Shaping a minibinder for an archaeal antitoxin domain

The target is an antitoxin Xre/MbcA/ParS-like toxin-binding domain-containing protein from Candidatus Woesearchaeota.

Its sequence, possibly one domain of the protein, is: MEKEDIEHILKQHKKLLDKPRSCISEAEQGVLNKYNSLLNQIPKDIKDAMEGVIKEDNYVEWYYSPNEFLGKPPYESPKKEVMDTIHCIEWGIPS

The starting design is a 65-residue minibinder: SPSSRQRRAMREFMRQRREIMRDYRRALREAERSGSPEAVRRVKEEFIRRMYALMYQFFGVRPPN

A model of the two together, with the target as the first chain:
């Protein structure tokens, strides 16, 4: 999935959080499906490391959005750097 | 080894964290002297809010609540 497509999905998903399912169009359901696909693509070991550190409803936004420490989204970063970042978040001190 | 971006970001994060800690210690001493449990609670709540704002700025992590 292209970077611009991911950014679009994250933005559109935020707009859907307050909508009842009965009001979700077919196109909007496509956004929800792609969002769930992004969630399922997060490596299991990273998802396990995030448990108890990052709230589950923020996993996708965190993993696919840039942050100041990495300078790019976690999904574009080496796994070791992503794991180190999660460690820093958990303890509040960098490694 | 960490990139120069990561080292700069960590230095700035630690600098701002020290400032928050310093402000917290001062405010806590003042609240404790007042004898007001409500004042102590407000100081602790403000500290938590500032720390999570800093964590969001650097690491993209939202507060638990």
């Amino acid at each position: 999935m292209e970077k611009e497509d991911i950014e679009h999905i994250l933005k559109q998903h935020k707009k859907l959080l307050d909508k009842p399912r009965s009001c979700i169009s077919e196109a909007e359901q496509g956004v929800l499906n792609k969002y769930n696909s992004l969630l399922n693509q997060i490596p299991k070991d990273i998802k396990d490391a995030m448990e108890g550190v990052i709230k589950e409803d923020n996993y996708v936004e965190w993993y696919y959005s840039p942050n100041e420490f990495l300078g790019k989204p976690p999904y574009e970063s080496p796994k070791k750097e992503v794991m180190d970042t999660i460690h820093c978040i958990e303890w509040g001190i960098p490694s | 080894s960490p990139s120069s971006r990561q080292r700069r970001a960590m230095r700035e994060f630690m600098r701002q964290r020290r400032e928050i800690m310093r402000d917290y210690r001062r405010a806590l001493r003042e609240a404790e002297r007042s004898g007001s449990p409500e004042a102590v609670r407000r100081v602790k709540e403000e500290f938590i809010r500032r720390m999570y704002a800093l964590m969001y700025q650097f690491f993209g992590v939202r507060p638990p609540n």

The binder sits on the target with two helices. On the first, R5 forms a salt bridge with target E68 and Q6 hydrogen-bonds to target E81, while Q6, A9 and M10 gather around F69 in a target loop. On the second, F58 makes backbone hydrogen bonds with that loop, and M55 and F59 rest against target I89.

Every structure and outcome here is computed, not measured. Each mutant is compared with the parent, the best design so far, and replacements are always in the binder.

Problem: What do P2F and A9L do at the N-terminal end?

Solution: They bring a large predicted gain, and this mutant becomes the parent. P2 has no lasting contact, whereas F2 lies against target F69, D84 and C88. L9 reaches target E68 as well as F69. Both probably bury more surface, though their shares cannot be separated.

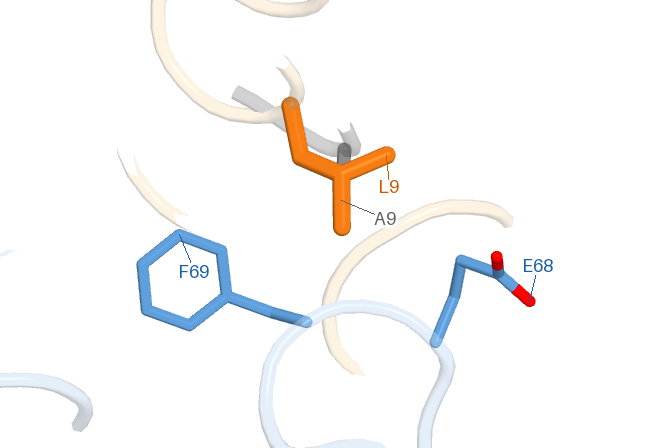
A9L beside target E68 and F69, with the old side chain gray, the new one orange and target residues blue. The close-ups each come from a single predicted structure, whose polar contacts are dashed; the description keeps to bonds found in a majority of the models.

Problem: How do Q6E and L9A fare in the first helix?

Solution: The mutant ranks far worse. E6 trades the hydrogen bond to target E81 for a likely repulsion between negative charges, and the shorter A9 no longer reaches target E68.

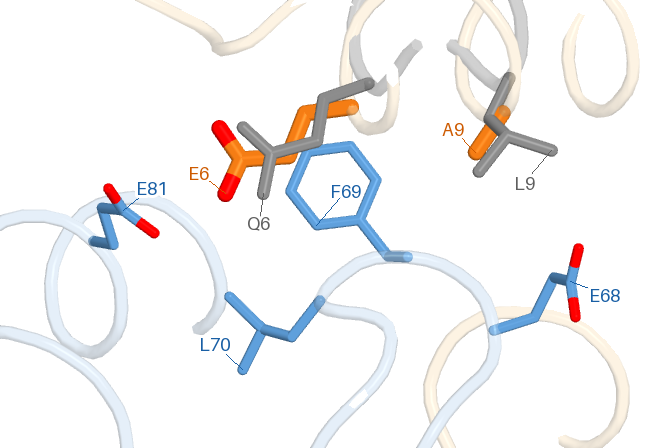
Q6E and L9A with target E68, F69 and E81.

Problem: What about M51A and M55L in the second helix, with G60N just beyond it?

Solution: This mutant is predicted to bind better, and all three replacements carry forward. A51 still meets target P94. L55 keeps the methionine's contacts with target I89 and G92 and adds I93, while N60 settles against target N67, which glycine only grazes. A closer fit at either spot may explain the gain.

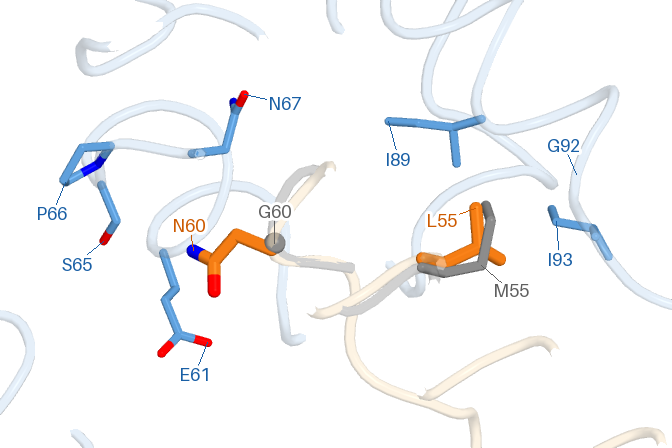
M55L and G60N with target N67, I89, G92 and I93.

Problem: What follows from R5Y, L9F, I48T and N65L?

Solution: A large predicted loss. Tyrosine gives up arginine's salt bridge to target E68 and its hydrogen bonds to the backbone of target E68 and F69. Binder F58 loses its bonds to that loop too, and T48 only brushes target P94. F9 keeps the leucine's contacts, and position 65 stays free.

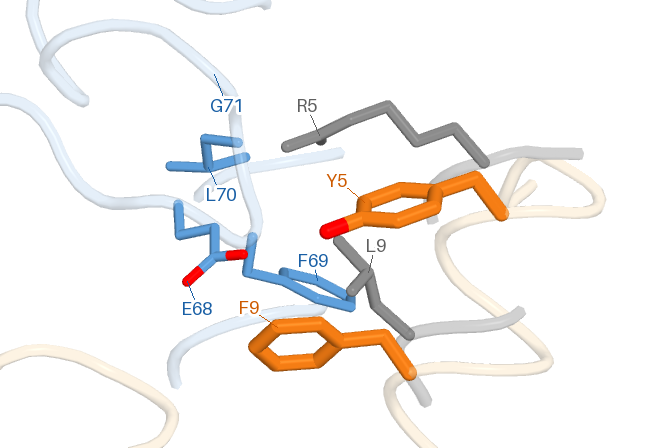
R5Y and L9F beside target E68 and F69.

Problem: Do M10W and R62N change the picture?

Solution: The ranking holds about level, so the parent stays. Position 10 keeps target C88 but exchanges F69 for W91. In the binder's tail, N62 hydrogen-bonds to target N58, shedding both a salt bridge with target E61 and a likely repulsion from target K14. These trades may cancel.

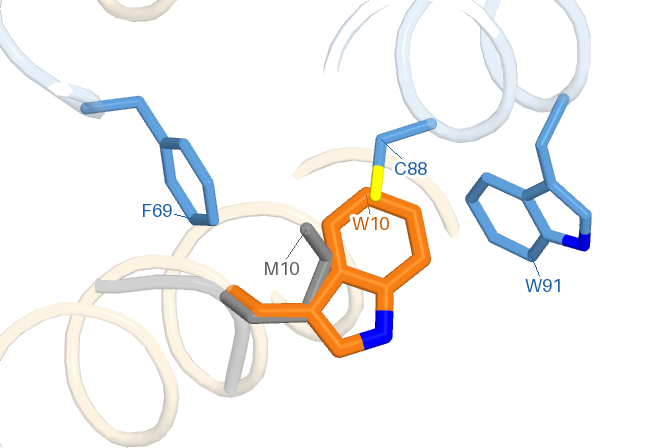
M10W among target F69, C88 and W91.

Problem: How does the binder respond to R5K and F58Q?

Solution: It is predicted to bind worse. Q58 preserves the backbone bonds to target E68 and F69, but K5 finds no stable partner. Positive charge alone seems a poor substitute for arginine's longer reach and multiple hydrogen-bond donors.

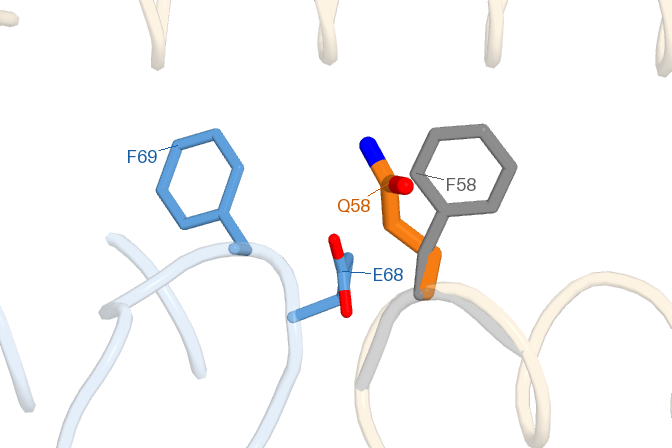
F58Q next to target E68 and F69.

Problem: What happens with I48K and N65Q?

Solution: Predicted binding hardly moves, and neither is kept. Lysine lies against target P94 as isoleucine does, presumably using its hydrocarbon stem. The terminal Q65 merely skims target K55.

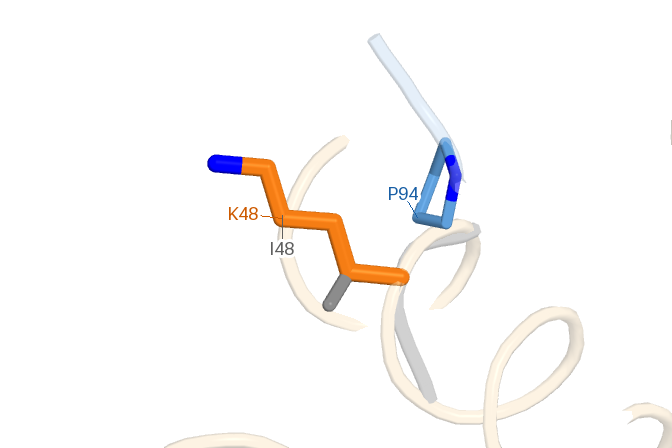
I48K beside target P94.

Problem: Where do S1N, R5F and R62N lead?

Solution: To a far worse ranking. F5 cannot make arginine's polar bonds to target E68 and F69, which is the likeliest cause. Position 1 remains peripheral, and N62, again bonded to target N58, has already appeared in a neutral mutant.

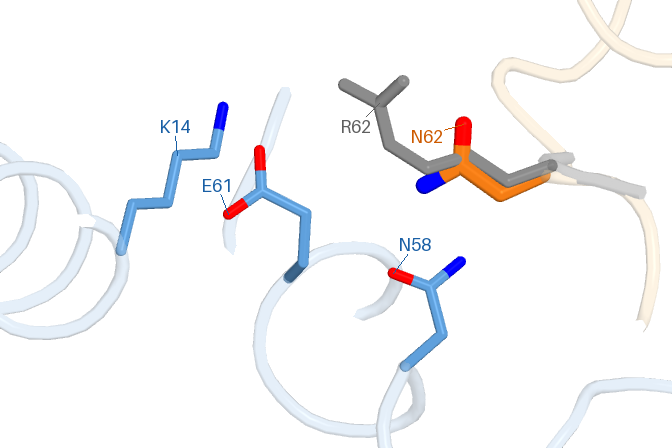
R62N with target K14, N58 and E61.

Problem: What is the effect of S1D and Q6V?

Solution: They are predicted to diminish binding sharply. Valine still touches target F69 but cannot hydrogen-bond to target E81, and D1 loses serine's faint contacts. The disturbance seems to spread: binder F2 leaves target F69 and D84, and binder R5 loses its salt bridge.

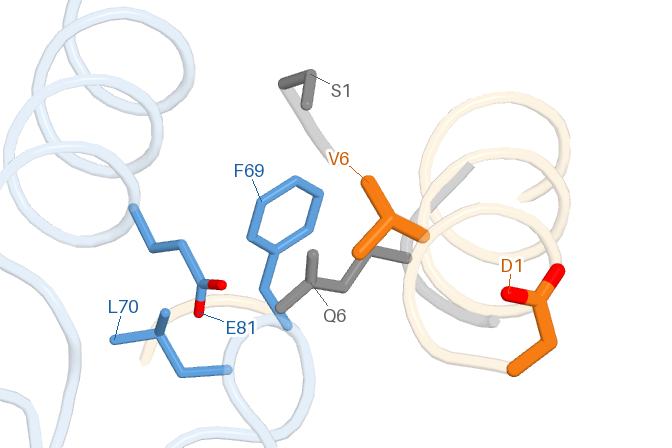
Q6V and S1D with target F69, L70 and E81.

Problem: How do F47L, F58W and F59A play out in the second helix?

Solution: The mutant ranks far worse, and its placement is too uncertain to read new contacts. In the parent, F59 nestles among target F69, T85, C88 and I89. Alanine would plausibly leave a cavity there, although the other replacements may contribute.

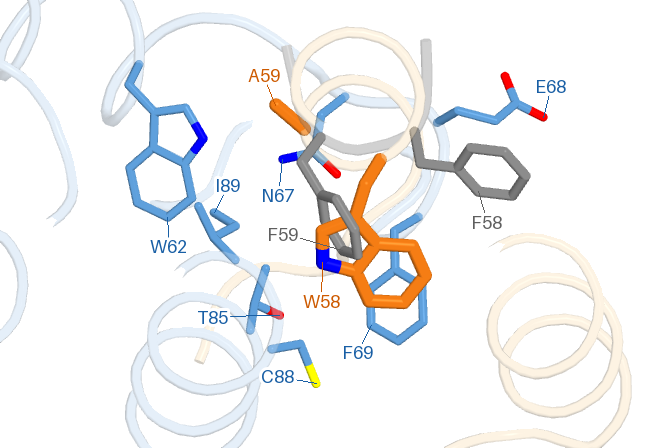
F59A and F58W laid onto the parent's pose, near target F69, T85, C88 and I89.

Problem: What comes of pairing Q6A with L55M?

Solution: Predicted binding falls steeply. A6 lacks the hydrogen bond to target E81, and binder L9 slips off target E68. M55 touches the same three target residues as leucine, so suspicion falls mainly on position 6.

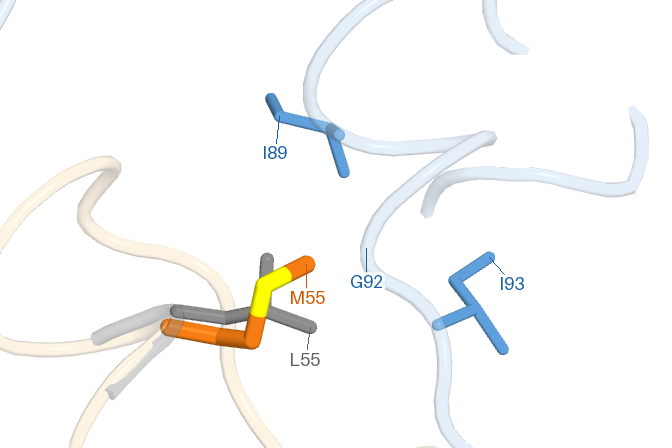
L55M against target I89, G92 and I93.

Problem: What do M10L, F47Y, R62P and P63A do together?

Solution: They are predicted to boost binding, making this the new parent. P62 rests on target N58 and removes a positive charge near target K14, at the cost of the salt bridge to target E61. L10 keeps target C88 but not F69, Y47 stays on target P94, and position 63 remains unengaged. The contacts single out no cause.

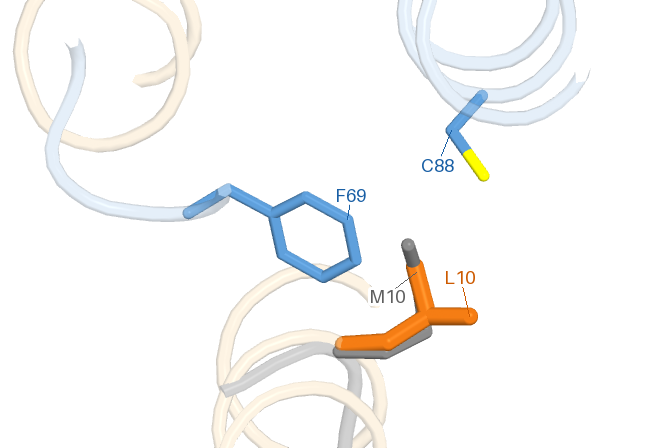
M10L near target F69 and C88.

Problem: How do Q6I, A51S and N60G compare with this parent?

Solution: They rank worse. I6 forfeits the bond to target E81, binder F2 loses all three of its contacts, and G60 has no side chain to lay against target N67. S51 still meets target P94.

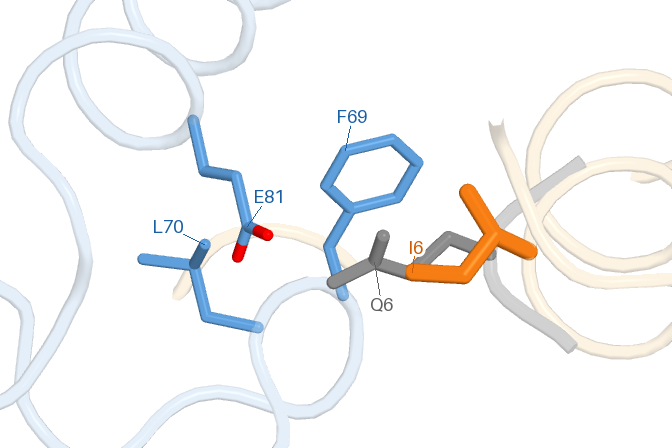
Q6I with target F69, L70 and E81.

Problem: And L10M, Y47F, N60G and P62K?

Solution: The result is a predicted loss. M10 regains target F69 and F47 holds target P94, but G60 again loosens the contact with target N67. K62 pairs with target E61 while returning a positive charge near target K14, perhaps a poor bargain.

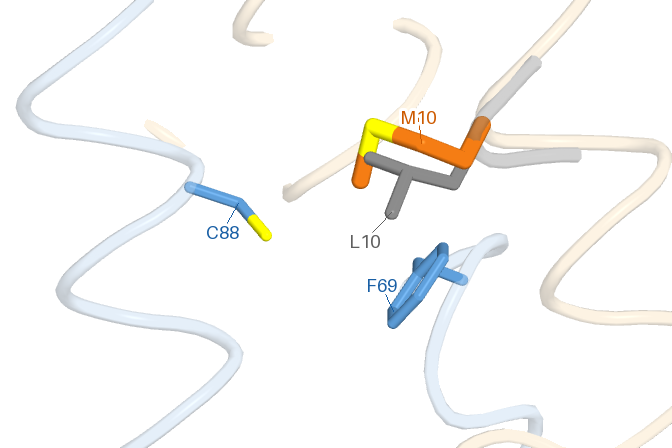
L10M near target F69 and C88.

Problem: Do R17H and A27D matter in the first helix?

Solution: The mutant ranks about the same and is not adopted. Histidine stays against target W91 and G92 without arginine's hydrogen bond to the G92 backbone, suggesting that bond is dispensable. Position 27 makes no regular contact either way.

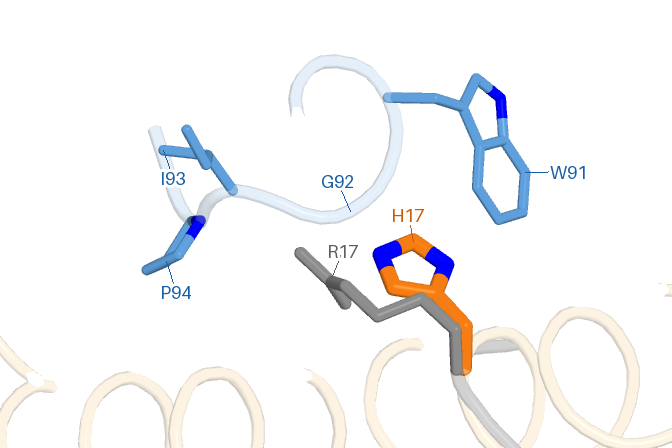
R17H beside target W91 and G92.

Problem: What results from Q6W, Y47E and F59Y?

Solution: The mutant is predicted to bind far worse. W6 loses the bond to target E81, and its bulk may be what shifts binder F2 onto target L70 and E81. E47 scarcely reaches target P94, while Y59 retains the phenylalanine's contacts.

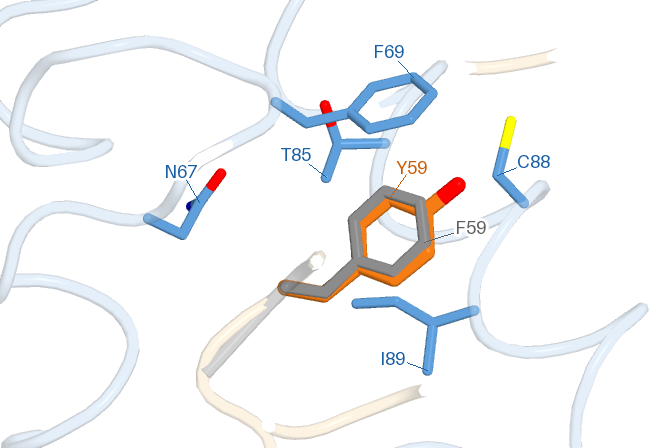
F59Y among target F69, T85, C88 and I89.

The best design overall carries P2F, A9L, M10L, F47Y, M51A, M55L, G60N, R62P and P63A, and is predicted to bind far better than the start.

Its sequence is: SFSSRQRRLLREFMRQRREIMRDYRRALREAERSGSPEAVRRVKEEYIRRAYALLYQFFNVPAPN

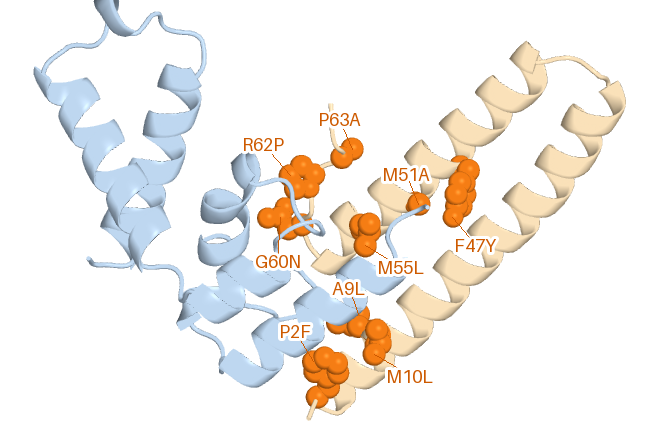
The final complex, with the target pale blue, the binder pale orange and side chains that differ from the start as orange spheres.

For this target, the predictions favor two polar anchors beside a hydrophobic patch. Binder R5 holds target E68 and the loop backbone, and binder Q6 bonds to target E81. Every mutant replacing either ranks worse, though always with other replacements present. Nonpolar F2, L9, L10, L55 and F59 cover the target surface around F69, C88 and I89. Farther along, binder F13, M14 and R17 meet target W91, and binder Y47, I48, A51 and Y52 surround target P94. In the binder's tail, the best design uses uncharged N60 and P62.

Binder positions 17 and 48 appear to allow some variation. The predictions argue against lysine or aromatics at 5, acidic or hydrophobic residues at 6 and, more tentatively, a small side chain at 59 or glycine at 60.